# Nanobody designs against RsfS

The target is the ribosomal silencing factor RsfS from Aeromonadales.

Target sequence: MIINTTNEFDTTAKLQEAAIRSLESSKALDIIAIDVKEHSSITDTMLICTGTSNRHVCAIADRLVDYLAKHGIHGVEVDGTAEGKWVLADLGNVMVHIMQDEARQRYQLENLYRCMAAGIDEQ

Starting nanobody, numbered sequentially like the target: QVKLEESGGGLVQAGRSLRLSCAASEHTSRIIEEGWFRQAPGKERESVAVILLVLDYPSYADSVKGRFTISRDNAKKTLYLQMNSLKPEDTAVYYCAALTINNPDEYSWGQGTQVTVSS

Here is the predicted structure of the unmutated complex.
């Protein structure tokens, strides 16, 4: 549970907006947000974006961590920086996937989730 | 470097069931996908069932849909394959495989466990 006394991002929506702002300022490409609360036990929101190189992917992640720290969110866990093909930043209620295009096209996370959820509805 | 150890293979009559287990250990990188592959004599290794852990999303080969179920106990770091209604065509060495986020292009493999289905 996010502490609501000193943290500017005390809801999933605020945390998501903050993360998107950071991704945009870092020139991340093709940013999408997917509400996965009803179909995921892992997180509430999945943010997916593309970096143009391993360096760009890692820089996006570093800047995200720095941005959140400036706003009271510390200890964000980041995985995948050794290769920079796919970096995952765990913000708790928001999971940020920063991927090079090759990895994004291979795994198709957004399409898989939409198909899984929309096996019901294509809205 | 993830270490994978399969168990649960054996000889079983057609129509019966087996449950395979795969314990994962010795990894310092997040596992993003785990799965079961199989290789029959004289054939190439093929995907049987995989689960994309970042979405908790399973997928199955057409030949096993409806008969096999993949699942994972995250606390025990153990992957399972429930194989129901087994057929002689399912006879193969079954391998556990995993991808980590720091090496997402190359599976780590277990040693394999033999499943033999007799008619």
């Amino acid at each position: 549970m996010i502490i609501n006394t000193t943290n500017e991002f005390d809801t999933t929506a605020k945390l998501q907006e903050a993360a998107i702002r950071s991704l945009e300022s870092s020139k991340a490409l093709d940013i999408i947000a997917i509400d996965v609360k009803e179909h995921s036990s892992i997180t509430d929101t999945m943010l997916i974006c593309t970096g143009t190189s391993n360096r760009h992917v890692c820089a996006i992640a570093d800047r995200l961590v720095d941005y959140l720290a400036k706003h009271g969110i510390h200890g964000v866990e980041v995985d995948g920086t050794a290769e920079g093909k796919w970096v995952l930043a765990d913000l708790g209620n928001v999971m940020v996937h920063i991927m090079q295009d090759e990895a994004r096209q291979r795994y198709q996370l957004e399409n898989l989730y939409r198909c899984m959820a929309a096996g019901i509805d294509e809205q | 470097q993830v270490k994978l150890e399969e168990s649960g293979g054996g000889l079983v009559q057609a129509g019966r069931s087996l449950r395979l287990s795969c314990a994962a250990s010795e990894h310092t990188s997040r596992i993003i996908e785990e799965g079961w592959f199989r290789q029959a004599p004289g054939k190439e290794r093929e995907s049987v069932a995989v689960i994309l852990l970042v979405l908790d999303y399973p997928s199955y080969a057409d030949s096993v849909k409806g008969r096999f179920t993949i699942s994972r106990d995250n606390a025990k770091k153990t992957l399972y394959l429930q194989m129901n209604s087994l057929k002689p065509e399912d006879t193969a060495v079954y391998y556990c495989a995993a991808l980590t986020i720091n090496n997402p292009d190359e599976y780590s493999w277990g040693q394999g466990t033999q499943v033999t289905v007799s008619s």

All structures and binding outcomes here are computed predictions, not measurements.

## The Trp86 and Tyr107 patch

The first design combines Glu33Arg in the binder's CDR1, Leu52Met in CDR2 and Leu99Glu in CDR3. Leu52 rests against target Tyr107, which Glu33 and Leu99 only graze. Together the substitutions leave the predicted hold on the target tighter than at the start, and this becomes the running best. Met52 also reaches target Trp86, Glu99 hydrogen-bonds to target Tyr107, and Arg33 stays peripheral. The added packing and hydrogen bond may both help, but their effects cannot be separated.

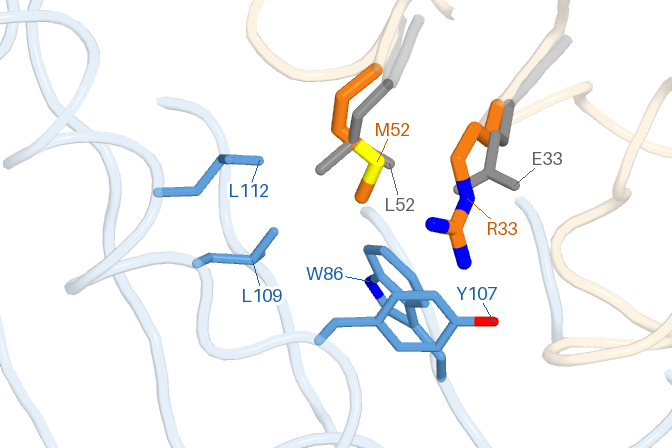
Leu52Met and Glu33Arg near target Trp86 and Tyr107, with old side chains gray, new ones orange and target residues blue. Only one of the repeated predictions is pictured each time, with dashes for its possible hydrogen bonds; only those that persist from model to model count as bonds in the text.

Ile32Phe changes a CDR1 residue lying against target Trp86 and Tyr107. The predicted call is that it greatly reduces binding. Phe32 touches the same rings, but the pose shifts, binder Met52 loses both, and binder Val54 leaves Trp86. The phenyl group is probably too bulky for this shared space.

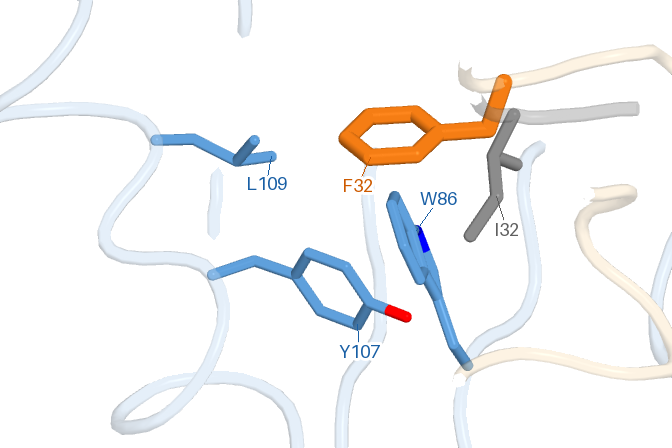
Ile32Phe beside target Trp86, Tyr107 and Leu109.

## The Leu112 and Met116 surface

Tyr57Arg replaces a CDR2 ring that covers target Leu112 and Met116. With this substitution, modelled binding weakens. Arg57 keeps Met116 but loses Leu112, suggesting that a flexible, charged chain covers this nonpolar surface less well than a flat ring.

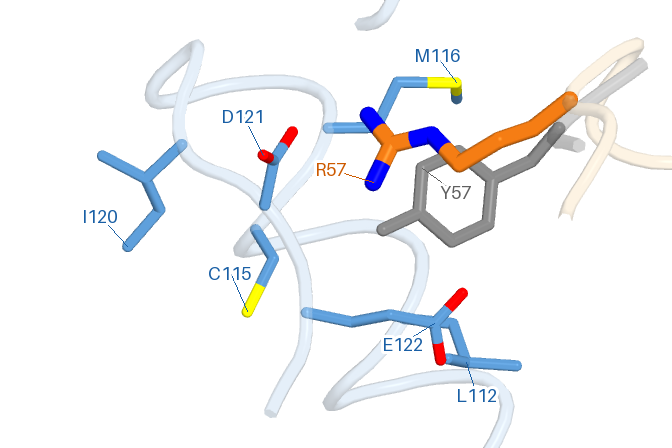
Tyr57Arg near target Leu112, Met116 and Asp121.

## CDR3 and the neighboring loops

Asn102Tyr alters a CDR3 residue nestled against Gly80 and Ala82 in a target loop. What happens to predicted binding is that it drops sharply. No reliable pose emerges, so there are no new contacts to read. A large ring may simply not fit so close to the target's backbone.

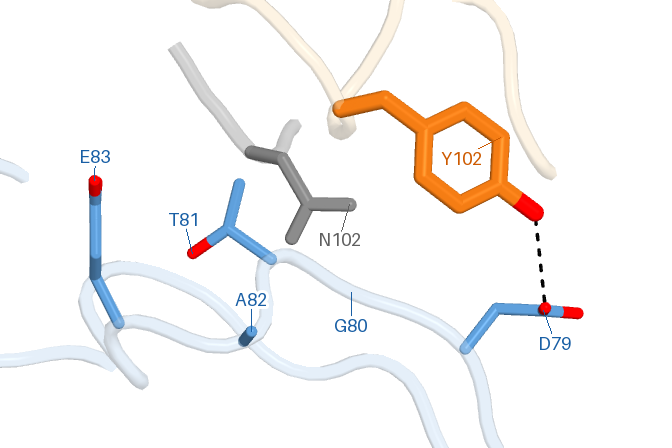
Asn102Tyr at the target loop containing Gly80, Ala82 and Glu83.

The next design joins Tyr57Val, Glu99Arg and Asp105His. Binder Tyr57 covers target Leu112 and Met116, Glu99 hydrogen-bonds to target Tyr107, and Asp105 forms a salt bridge with target Arg106. Owing to these substitutions, the modelled complex weakens greatly, and its arrangement becomes uncertain. Removing two acids and adding a positive charge near target Arg106 could be costly, as could shrinking the ring at binder position 57.

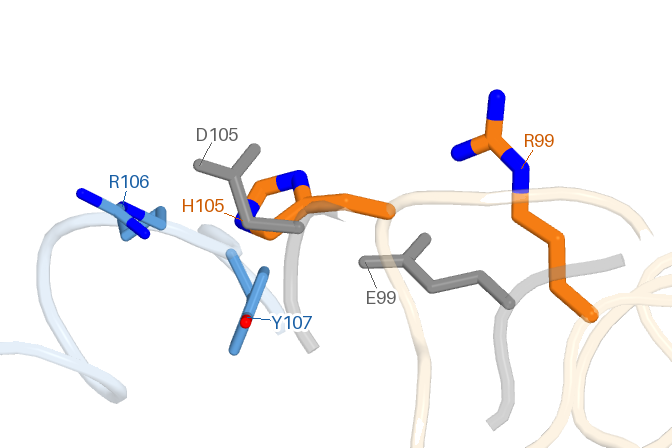
Asp105His and Glu99Arg near target Arg106 and Tyr107.

Glu99Asp, Ile101Leu and Asn102Ser come together in CDR3. Glu99 bonds to and lies against target Tyr107, Ile101 fits among target Asp79, Gly80 and Trp86 through Leu88, and Asn102 meets target Gly80 and Ala82. The set leaves the predicted hold looser than in the running best. Asp99 keeps the hydrogen bond without the packing, Leu101 loses target Gly80 and Val87, and Ser102 merely brushes target Glu83. These conservative changes appear to add up to a poorer fit.

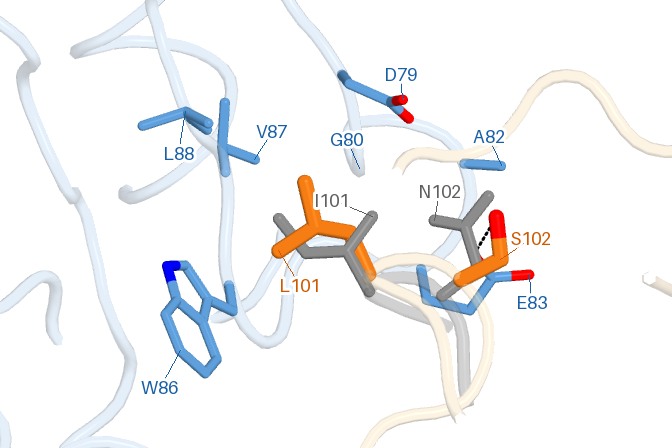
Ile101Leu and Asn102Ser near target Gly80, Glu83, Trp86 and Val87.

## The hydrophobic center and its rim

Ile32His, Leu55Val and Pro104Glu span all three CDRs. Ile32 touches target Trp86 and Tyr107, Leu55 touches target Met46 and Leu112, and Pro104 sits against target Lys85 and Tyr107. The prediction is much reduced binding, with no dependable placement of the binder. Two nonpolar side chains turn polar and another shortens, which plausibly erodes the hydrophobic center, though none can be blamed individually.

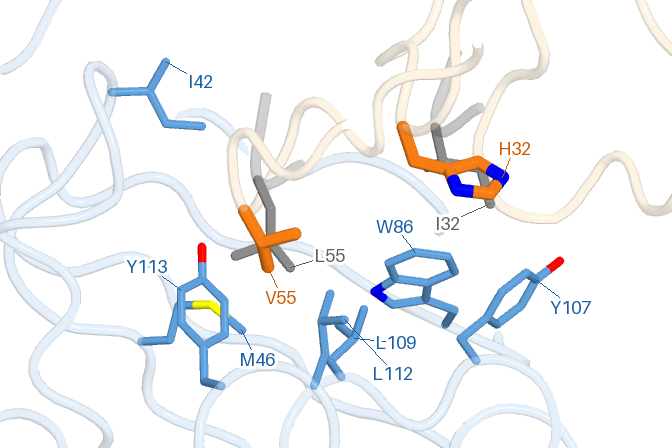
Leu55Val and Ile32His near target Met46, Trp86, Tyr107 and Leu112.

Ile32Val removes one carbon from the side chain facing target Trp86 and Tyr107. With it, predicted binding improves, and Val32 is carried into the running best. Valine keeps both contacts. Binder Arg33 now settles against target Tyr107, Glu99 pairs with target Arg106 as Asp105 lets go of it, and Asn102 hydrogen-bonds to the backbone of target Glu83. Given the phenylalanine result, a compact side chain seems to let the surrounding loops seat better.

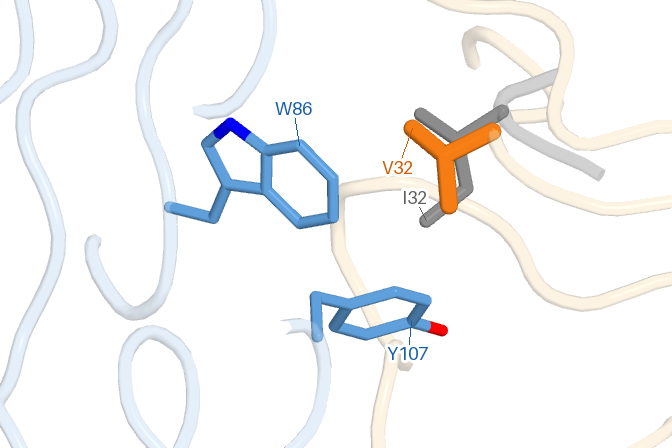
Ile32Val against target Trp86 and Tyr107.

Another design combines Asp56Lys, Ile101Tyr and Glu106Leu. Binder Asp56 and Glu106 only skim target Ile42 and Arg106, respectively, while Ile101 sits among target Asp79, Gly80 and Trp86 through Leu88. Here computed binding goes down steeply. Lys56 leans on target Ile42, Leu106 finds no lasting partner, and Tyr101 loses target Gly80 and Val87. Binder Val32 and Arg33 also leave target Tyr107. The larger ring may be displacing its neighbors, although the altered charges could contribute.

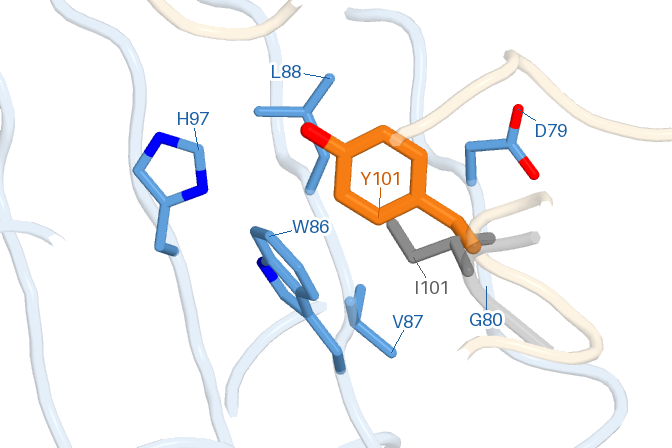
Ile101Tyr among target Asp79, Gly80, Trp86, Val87 and Leu88.

Pro104Ile changes a CDR3 residue that lies against target Lys85 and Tyr107 and makes backbone hydrogen bonds to target Arg106 and Tyr107. The complex is predicted to stay about as strong as before, and the running best keeps proline. Ile104 adds contacts with target Glu83 and Ala103, but the bond to Arg106 goes, as does the salt bridge from binder Arg30 to target Asp79. Gains and losses apparently cancel.

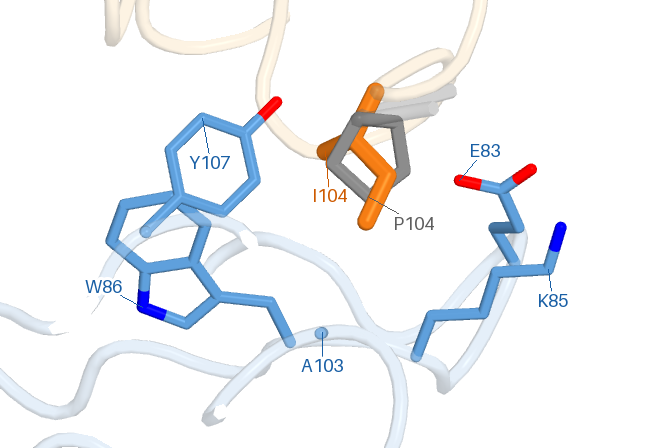
Pro104Ile near target Glu83, Lys85, Ala103 and Tyr107.

## Along the target's helices

Tyr57Gln removes the ring covering target Leu112 and Met116, which in the running best also hydrogen-bonds to the backbone of target Ile120. The substitution leaves the modelled hold far looser. Gln57 retains only Met116. Like arginine, it misses Leu112, strengthening the inference that this surface needs tyrosine's broad face.

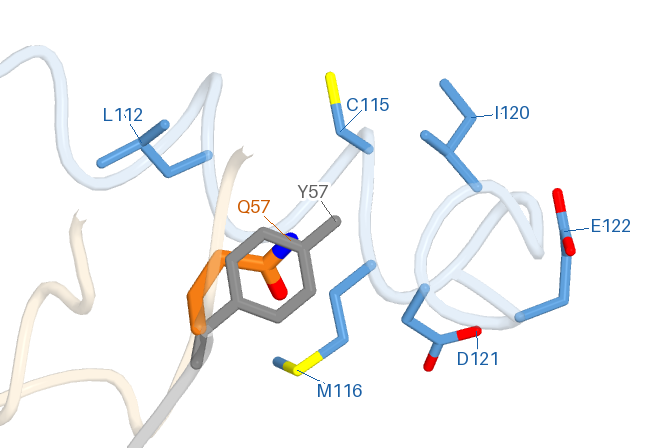
Tyr57Gln near target Leu112, Met116 and Ile120.

Glu99Tyr replaces the acid that pairs with target Arg106 and hydrogen-bonds to target Tyr107. The predicted call is a large reduction in binding. Tyr99 lies against that target ring but makes neither polar interaction, and binder Val32 loses touch with it. Ring packing seems a poor replacement for a carboxylate here.

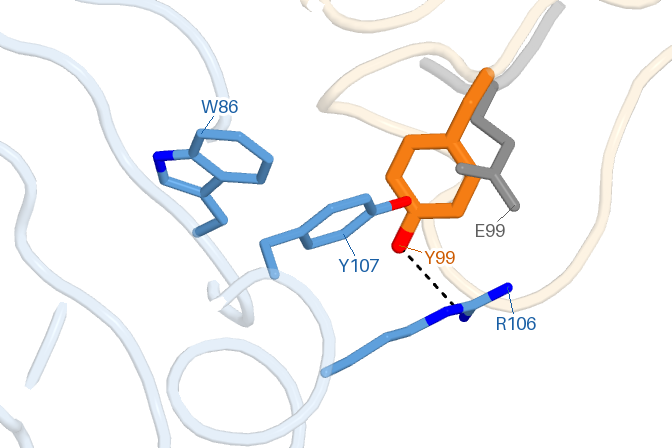
Glu99Tyr near target Trp86, Arg106 and Tyr107.

Pro104Trp puts a large ring where proline meets target Lys85 and Tyr107 and bonds through its backbone to target Arg106 and Tyr107. With it, predicted binding weakens greatly. Trp104 keeps those contacts and spreads onto target Trp86, Glu102 and Ala103, yet binder Val54 leaves Trp86 and binder Asp105 loses its salt bridge to Lys85. Since isoleucine is tolerated, the likely problem is excess bulk.

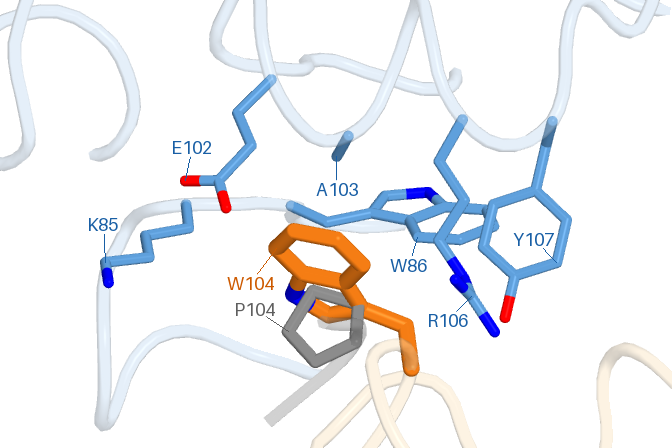
Pro104Trp among target Lys85, Trp86, Ala103, Arg106 and Tyr107.

Val54Phe enlarges a CDR2 side chain tucked against target Trp86, His97 and Leu109. What happens to computed binding is that it falls. Phe54 keeps Trp86 and His97 but trades Leu109 on the helix for Leu88 on a strand. Valine probably fits better where helix and sheet meet.

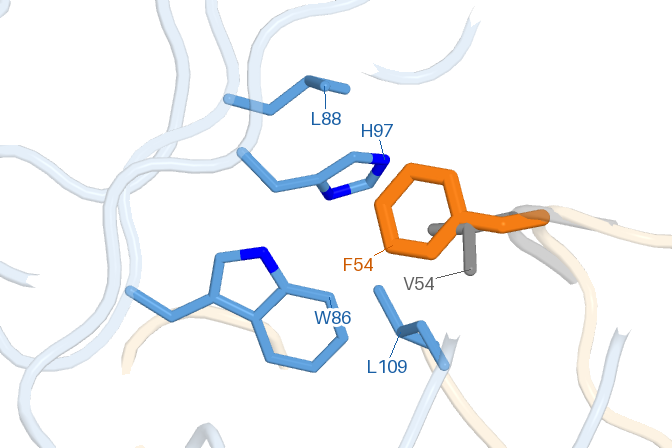
Val54Phe near target Trp86, Leu88, His97 and Leu109.

Arg33Glu restores the starting residue. Binder Arg33 rests on target Tyr107, close to the like charge of target Arg106. Owing to the reversal, the modelled complex weakens. Glu33 scarcely reaches that tyrosine, binder Val32 loses it, and the bridge from binder Asp105 to target Lys85 breaks. Arginine's packing apparently outweighs the repulsion, so nearby charge alone is a poor guide.

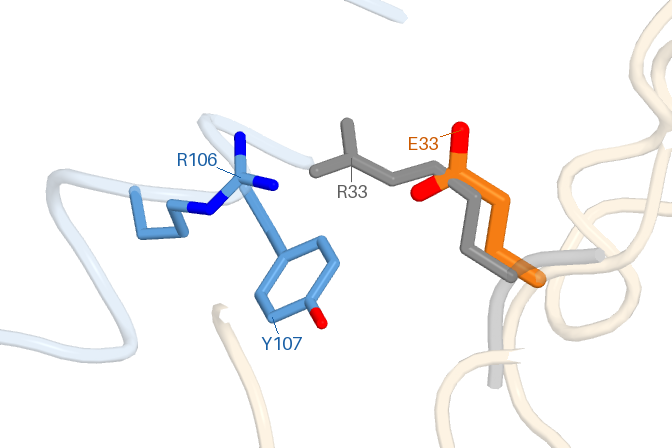
Arg33Glu beside target Arg106 and Tyr107.

## The CDR3 flank and CDR1

Tyr107Lys changes the binder's own Tyr107, a CDR3 residue with no persistent target contact. It leaves the predicted hold tighter, and Lys107 joins the running best. The lysine makes no persistent contact either, so the contacts do not explain the gain. An effect on loop shape or overall charge is possible, since the target is acidic on balance.

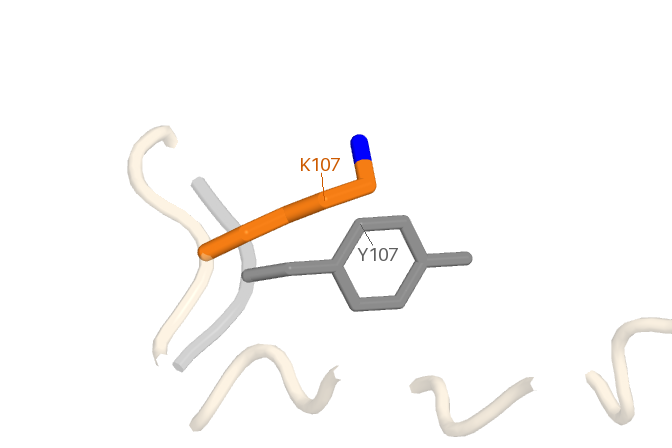
Tyr107Lys on the binder, with no target residue near enough to be drawn.

Val32Ala, Arg33Tyr and Ile101Tyr are made together. Val32 touches target Trp86 and Tyr107, Arg33 rests on target Tyr107, and Ile101 fits among target Asp79, Gly80 and Trp86 through Leu88. The prediction is greatly reduced binding. Ala32 keeps only Trp86, Tyr33 has no stable contact, and Tyr101 again misses Gly80 and Val87. Poorer coverage of target Tyr107 and a poorer fit at the loop may share the blame.

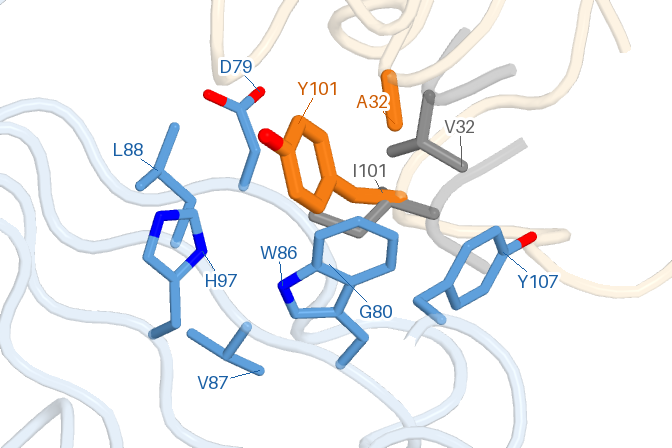
Ile101Tyr and Val32Ala near target Gly80, Trp86, Val87 and Tyr107.

## What the target wants

The best design overall carries Ile32Val, Glu33Arg, Leu52Met, Leu99Glu and Tyr107Lys. It is predicted to bind far better than the starting nanobody, with a confidently modelled interface.

Its sequence: QVKLEESGGGLVQAGRSLRLSCAASEHTSRIVREGWFRQAPGKERESVAVIMLVLDYPSYADSVKGRFTISRDNAKKTLYLQMNSLKPEDTAVYYCAAETINNPDEKSWGQGTQVTVSS

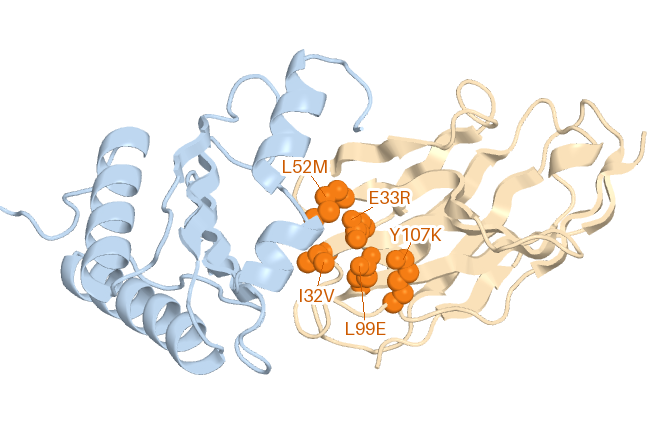
The whole final complex, with the target pale blue, the binder pale orange and side chains that differ from the start as orange spheres.

The predictions favor closely fitted nonpolar side chains around target Trp86 and Tyr107. In the binder, compact valines suit positions 32 and 54, and proline or isoleucine suits 104. Met52 and Ile101 also pack here, while Leu55 reaches target Met46 and Leu112, though these three are only ever changed in combination. Binder position 57 favors tyrosine, which covers target Leu112 and Met116 and bonds to the backbone of Ile120.

At the binder's rim, the predictions favor arginine at 33 against target Tyr107, glutamate at 99 to hydrogen-bond to it, and a small polar asparagine at 102 beside the target's Gly80 loop. Lysine is preferred to tyrosine at binder position 107, for unclear reasons. Binder Arg30 and Asp105 form salt bridges with target Asp79 and Lys85, but neither is tested alone.

The main thing to avoid is added aromatic bulk: a new large ring at binder position 32, 54, 99, 102 or 104 lowers predicted binding even as the only substitution. So does replacing Tyr57 with a flexible polar chain. The predictions reward side chains that fit without dislodging their neighbors, rather than those that touch the most surface.